Side-chain changes in a minibinder against an Actinomycetes DUF317 protein

Our target is a DUF317 domain-containing protein from Actinomycetes.

Here is its sequence: MDRRELFTLLRGSGVAESELWIEGVHEPRTSPTEFLFLRKGENGWDTGVAERGVWHVITSSPDEDTACARLLRLAQP

And here is the starting minibinder: SVREQRRFIEELARFFGLSGEQYRALARAFDRSDERAFRRALADLRRAGYSRIALNALFYVFLESLRAQ

Structure prediction before any mutation:
């Protein structure tokens, strides 16, 4: 699964655009105070939560497929 | 690791502004690997107005700790 597929899947499951930040696919410049993110990290991909401009990495993954699966799990309890 | 996830619960509690009592309830449930107690603490946070994003993040970290055992 890649980031474009992940975004489509999350949107289809009811996750609001304003609650997501996915590097290279959906990077809103004005977002609410809280959102889930997937961004490129130093040696892979970082998945986490952000609030008031502060980004908190929950987990890092070596490849995009793993990172996408983790964001999907984080978004759907 | 479970130790790493335990520390992250504290960091998220601070990040989302949980009270000391709210944090301790999560921490006790985490330390006991008690999912029912953890879910009850999350339900209390929901009633106090914490966002779905905050609750999901806390629960994700708890579930990862169970996988690490």
């Amino acid at each position: 699964m890649d980031r474009r597929e992940l975004f489509t899947l999350l949107r289809g499951s009811g996750v609001a655009e304003s609650e997501l930040w996915i590097e290279g696919v959906h990077e809103p410049r004005t977002s609410p105070t809280e959102f889930l993110f997937l961004r490129k990290g130093e040696n892979g991909w970082d998945t986490g939560v952000a609030e008031r401009g502060v980004w908190h990495v929950i987990t890092s993954s070596p490849d995009e497929d793993t990172a996408c699966a983790r964001l999907l799990r984080l978004a759907q309890p | 690791s479970v130790r790493e996830q335990r520390r992250f619960i504290e960091e998220l509690a601070r990040f989302f502004g949980l009270s000391g009592e709210q944090y301790r309830a999560l921490a006790r449930a985490f330390d006991r690997s008690d999912e029912r107690a953890f879910r009850r603490a999350l339900a209390d946070l929901r009633r106090a107005g914490y966002s779905r994003i905050a609750l999901n993040a806390l629960f994700y970290v708890f579930l990862e700790s169970l996988r690490a055992q």

Every structure and every effect we discuss comes from comparing computed models, and none has been measured.

We begin with F15I, I53A and E64A in the binder: likely a poorer binder than its parent, the starting design. In the parent, Phe15 on helix 1 lies against target Ala50, Glu51, Val54 and His56. On helix 4, Ile53 nestles among target Glu19, Glu34, Phe35 and Val49, and Glu64 forms a salt bridge with target Arg73. The candidate cannot be placed reliably, so we can only suspect that trimming all three side chains removes too much contact.

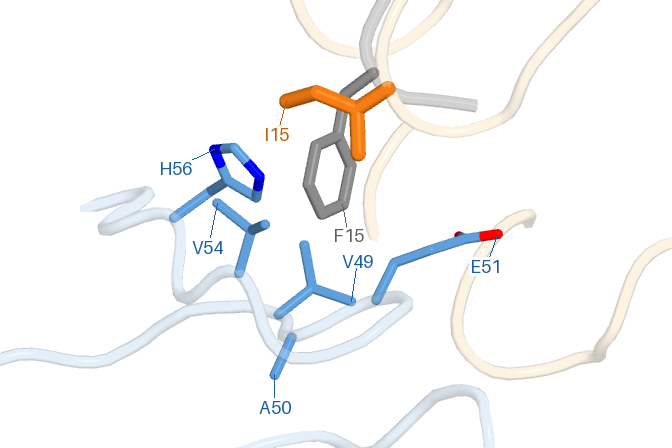
F15I, with the old side chain in gray, the new one in orange, and target Val49, Ala50, Glu51, Val54 and His56 in blue. In every panel, a dashed line is a polar contact in that particular model; the text follows the consensus of the predictions, so the two can differ.

In terms of binding the target, F15K, N56V and E64Q presumably make the binder inferior to the parent. A charged chain replaces the Phe15 ring, the charge that paired with target Arg73 disappears, and Asn56, which only grazed target Leu74, Ala75 and Pro77, turns nonpolar. Again there is no trustworthy pose to tell us which change matters.

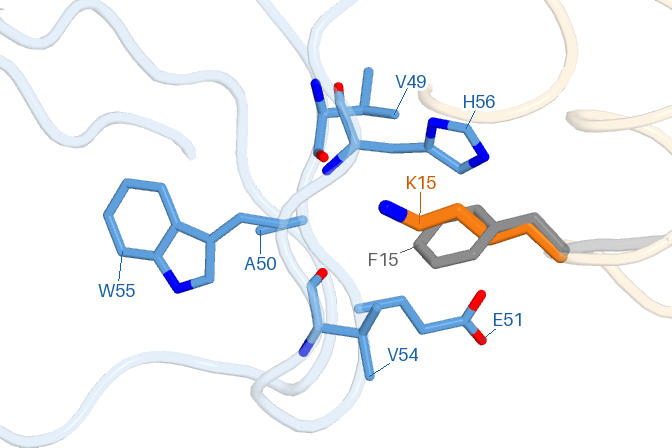
F15K, laid onto the parent's pose, beside target Val49 to Glu51 and Val54 to His56.

The F59L variant is predicted to bind much more tightly than the parent. Phe59, on binder helix 4, had no stable partner on the target, whereas leucine rests on Pro77. Contacts also appear farther away: binder Leu12, Phe16 and Ile53 reach target Ile58, Val49 and Leu36, respectively. Perhaps losing the bulky ring lets both helices settle more closely. This candidate becomes the parent.

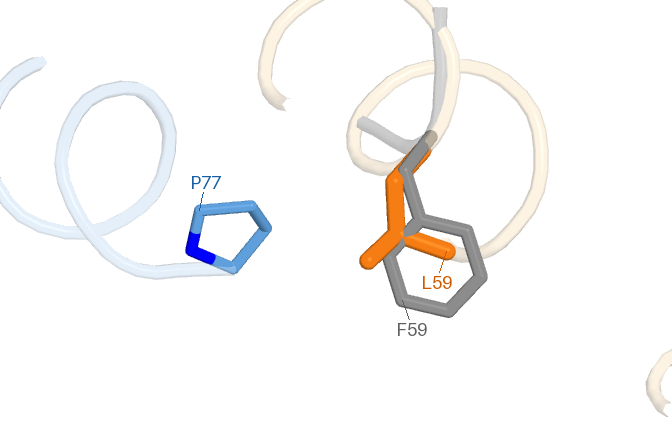
F59L beside target Pro77.

Now take F8Y, N56L and E64F: likely a far poorer binder than the parent. Binder Tyr8 adds a hydrogen bond to the backbone of target Val57, and Phe64 leans on target Arg70 and Arg73. But in this parent Asn56 hydrogen-bonds to the backbone of target Ala75, which a leucine side chain cannot do. Leu56 meets target Leu36 instead, the pose shifts, and binder Leu12 and Phe15 lose packing. The local gains apparently fail to cover those losses.

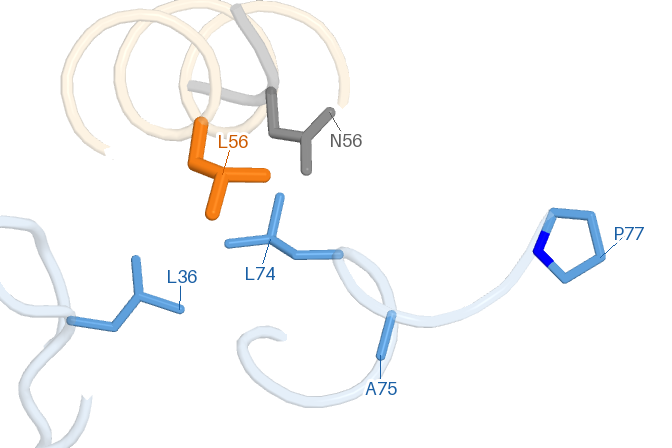
N56L with target Leu36, Leu74, Ala75 and Pro77.

As for F8R, N56L and Y60F, they presumably leave the binder far inferior to the parent. Arg8 only brushes target Ile58, where phenylalanine packed, and Leu56 again trades the backbone hydrogen bond for target Leu36. Binder Tyr60 lay on target Ile58, Arg73 and Leu74; Phe60 keeps Ile58 but moves toward Thr47, Thr59, Arg70 and Leu71. Meanwhile binder Phe15 and Ile53 lose contacts, suggesting that helix 4 repacks at their expense.

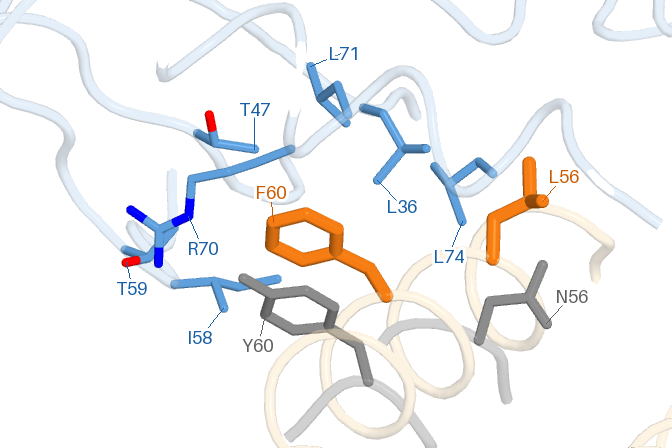
Y60F and N56L among target Leu36, Thr47, Ile58, Thr59, Arg70, Leu71 and Leu74.

The complex with the I53V variant is expected to be less tight than the parent's. Valine, one carbon smaller, still touches target Glu19, Glu34, Phe35 and Val49, but falls short of Leu36, and binder Leu12 comes off target Ile58. With only one mutation, we can reasonably infer that this site prefers the fuller side chain.

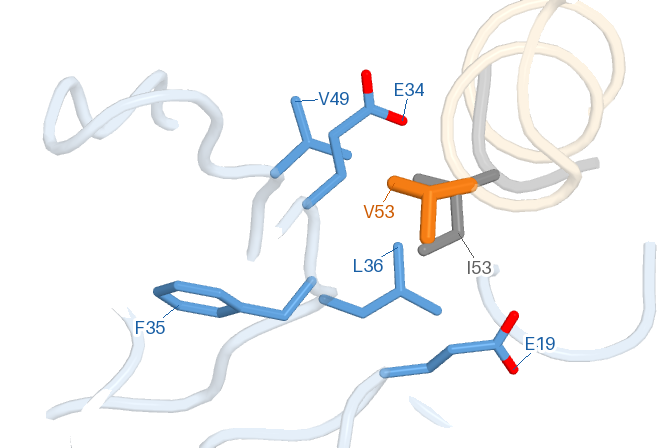
I53V amid target Glu19, Glu34, Phe35, Leu36 and Val49.

Next, F15V, S51K and N56W: likely a much weaker binder than the parent. In the binder's loop, Lys51 makes a salt bridge with target Glu34, where serine made a hydrogen bond. Val15, however, holds none of the strand surface that phenylalanine covered, and Trp56 leaves target Ala75 for target Val15, Glu19 and Leu36. The pose shifts, plausibly because one side chain is too small for its site and another too large.

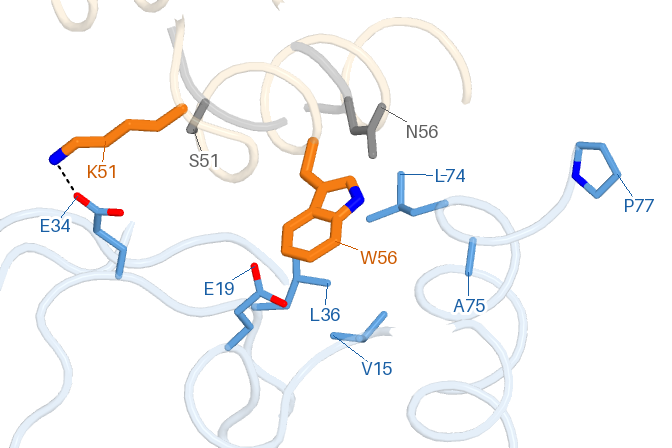
N56W and S51K with target residues including Val15, Glu19, Glu34, Leu36 and Ala75.

For binding the target, F8K, E11A and F16Y presumably make the binder far superior to the parent. All three sit on helix 1. Lys8 still packs against target Ile58 and adds a hydrogen bond to its backbone. Tyr16 keeps the ring contacts with target Val49 and Glu51 while its hydroxyl reaches Glu34. Ala11 retains little of glutamate's contact with target His56. Adding polar bonds while preserving packing is an attractive explanation, though we cannot credit any one mutation. All three carry forward into the new parent.

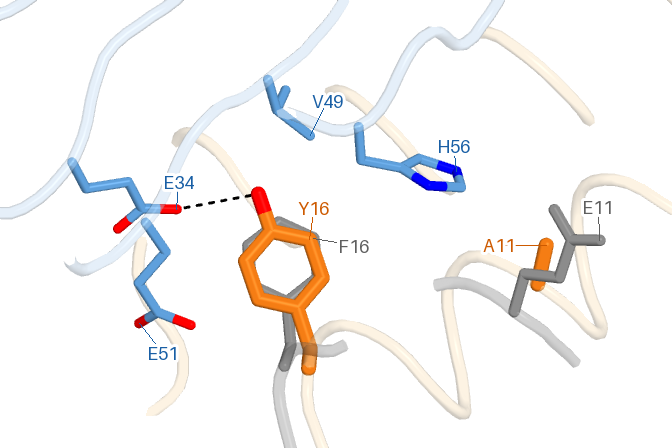
F16Y and E11A facing target Glu34, Val49, Glu51 and His56.

The L59K variant is modelled as binding about as tightly as the parent. Lysine stays against target Pro77 and hydrogen-bonds to the backbone of Gln76 and Pro77. Binder Asn56 and Leu63 both lose their packing on that proline, with Asn56 now touching target Gln76, so gains and losses may cancel. We keep leucine.

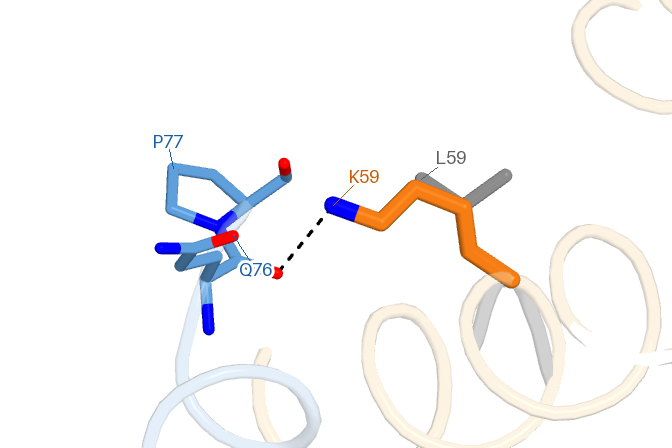
L59K next to target Gln76 and Pro77.

Consider A11T, L12W and R67Y: likely a far poorer binder than the parent. Binder Leu12 fitted against target His56 and Ile58, and tryptophan may be too big there. Ala11 hardly reached the target, and Arg67 sat near the like charge of target Arg73. Removing that repulsion sounds helpful, but without a dependable pose we cannot separate the effects.

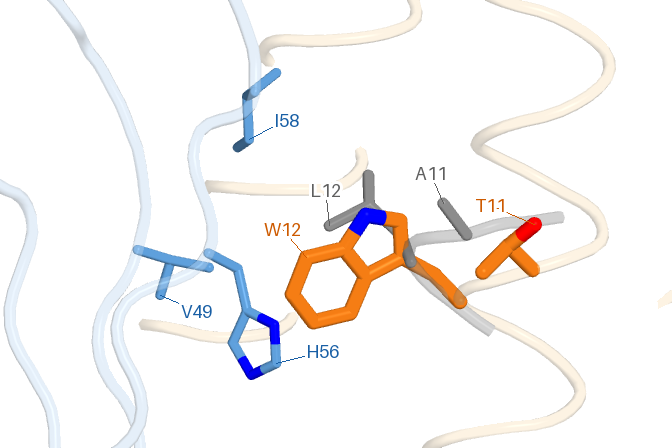
L12W and A11T near target Val49, His56 and Ile58.

In terms of binding, L59V presumably puts the binder on par with the parent. Valine rests on target Pro77 as leucine does, so a shorter branched side chain seems sufficient. The parent stays.

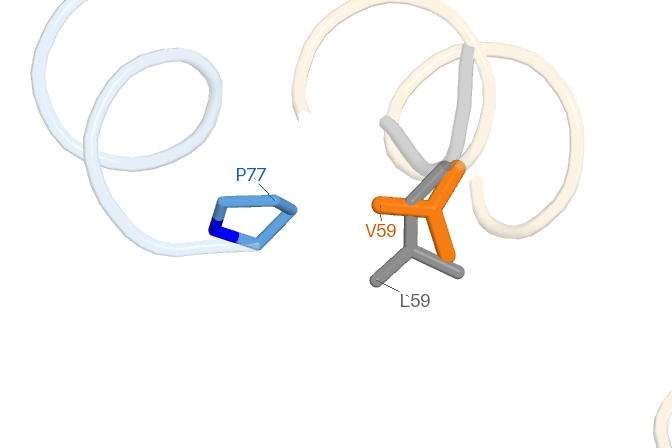
L59V alongside target Pro77.

The complex with the L59S variant is predicted to be about as tight as the parent's. Serine scarcely reaches target Pro77, binder Leu63 loses that contact, and binder Lys8 stops packing on target Ile58, all at no evident cost. Since leucine, lysine, valine and serine all serve, the earlier gain at position 59 probably came from removing phenylalanine. Leucine remains in the parent.

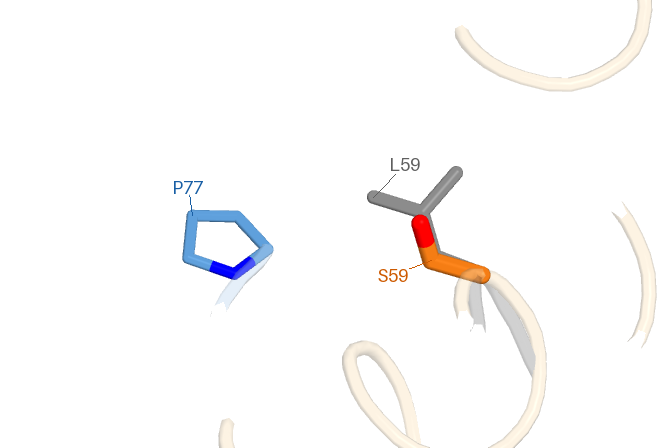
L59S with target Pro77.

Then A11H, N56H and R67W: likely a much poorer binder than the parent. Each introduces a ring, at position 11 beside target His56, at position 56 where asparagine bonded to target Ala75, and at position 67 near target Arg73. Crowding is a reasonable guess, but the modelled placement is too uncertain to confirm it.

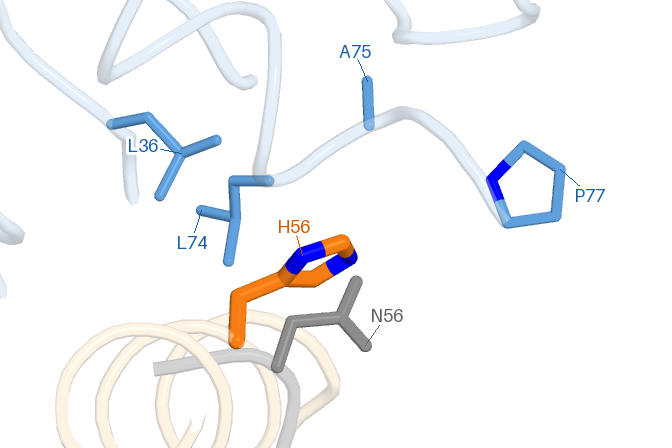
N56H near target Leu36, Leu74, Ala75 and Pro77.

Together, E35P, N56L and Y60F presumably make binding far inferior to the parent's. Binder position 35 has no lasting target contact before or after, although proline could disturb helix 3. Leu56 once more leaves target Ala75 for Leu36, and Phe60 moves toward target Thr47, Gly48 and Leu71. The binder shifts, costing its Leu12 and Phe15 contacts. Every candidate with N56L has lost some Phe15 packing, which suggests that Asn56 helps hold the whole binder in register.

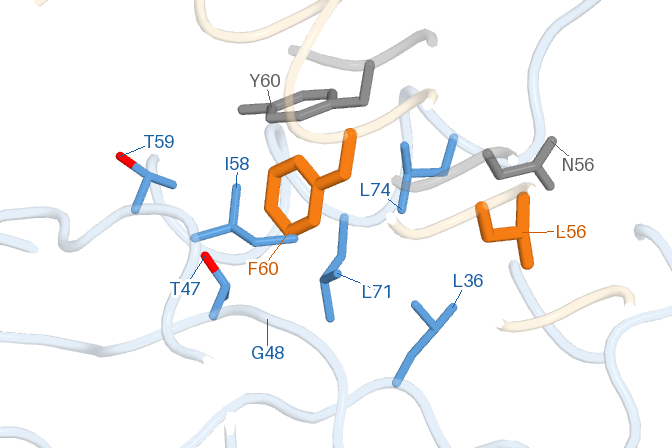
Y60F and N56L against target Leu36, Thr47, Gly48, Ile58, Thr59, Leu71 and Leu74.

The I53E variant is computed to bind far less tightly than the parent. Isoleucine sat against target Phe35 and Val49, flanked by Glu19 and Glu34. A carboxylate there would be partly buried among like charges, which probably explains why the binder adopts a different pose, with its Glu53 against target Arg73.

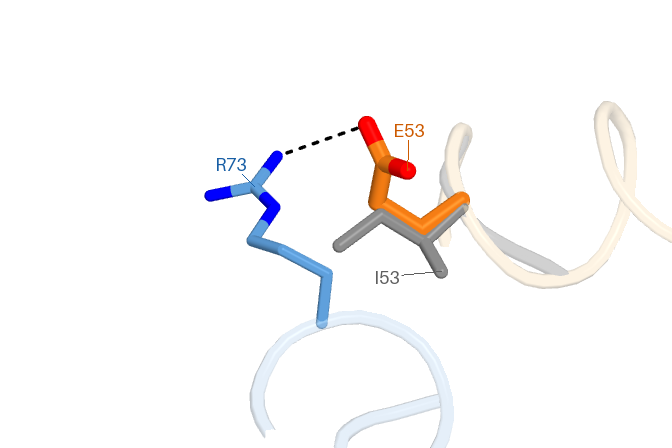
I53E and target Arg73, with the parent laid onto the new pose.

Now I9L, Y60F and L63N: likely on par with the parent, which we retain. Binder position 9 stays off the interface, and Asn63 only skims target Pro77, where leucine packed. Phe60 keeps tyrosine's contacts with target Ile58, Arg73 and Leu74, so the hydroxyl looks dispensable while Asn56 is present. Binder Tyr16 loses its hydrogen bond to target Glu34, and binder Lys8 gains one to target Thr59, perhaps in compensation.

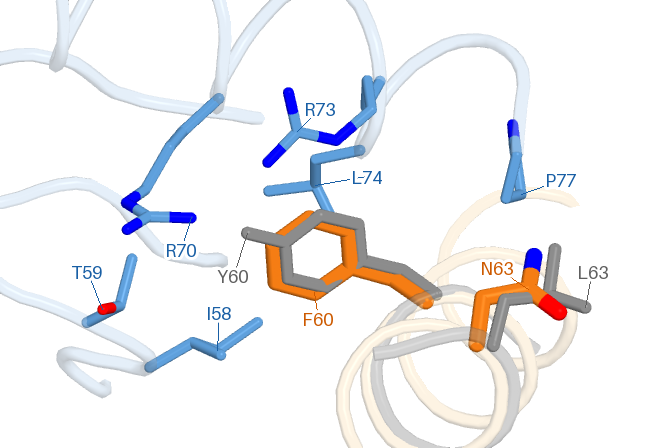
Y60F and L63N with target Ile58, Thr59, Arg70, Arg73, Leu74 and Pro77.

The best design overall therefore carries F8K, E11A, F16Y and F59L, and it is predicted to bind far better than the start, with a confidently modelled interface.

Here is its sequence: SVREQRRKIEALARFYGLSGEQYRALARAFDRSDERAFRRALADLRRAGYSRIALNALLYVFLESLRAQ

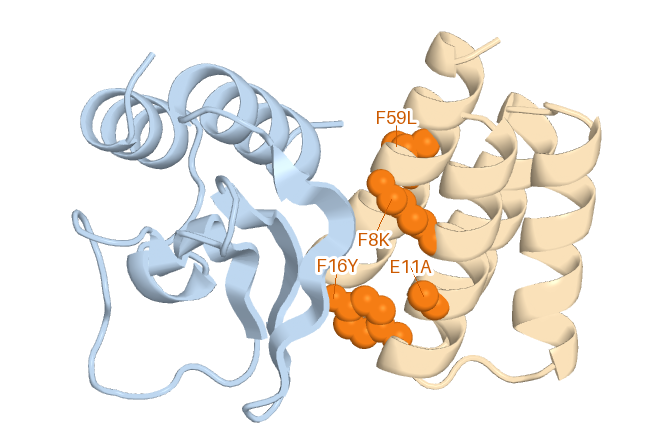
The whole final complex, with the target in pale blue, the binder in pale orange, and side chains that differ from the start as orange spheres.

So what does this target want? On binder helix 1, the predictions favor Leu12 and an aromatic Phe15 covering the target strands around Val49, His56 and Ile58. Beside them, they favor side chains that both pack and hydrogen-bond, Lys8 and Tyr16, though these were introduced only as a set with Ala11. In the loop, Ser51 offers another hydrogen bond to target Glu34.

On helix 4, they favor a full-sized hydrophobic Ile53, a compact polar Asn56 bonding to the backbone of target Ala75, and an aromatic ring at position 60, with Glu64 available to pair with target Arg73. Position 59 accepts varied side chains, with phenylalanine the exception. The clearest things to avoid are that ring and a smaller or acidic residue at position 53. Replacing Phe15 or Asn56, or enlarging Leu12, also looks unfavorable in the models, although those mutations always came with others.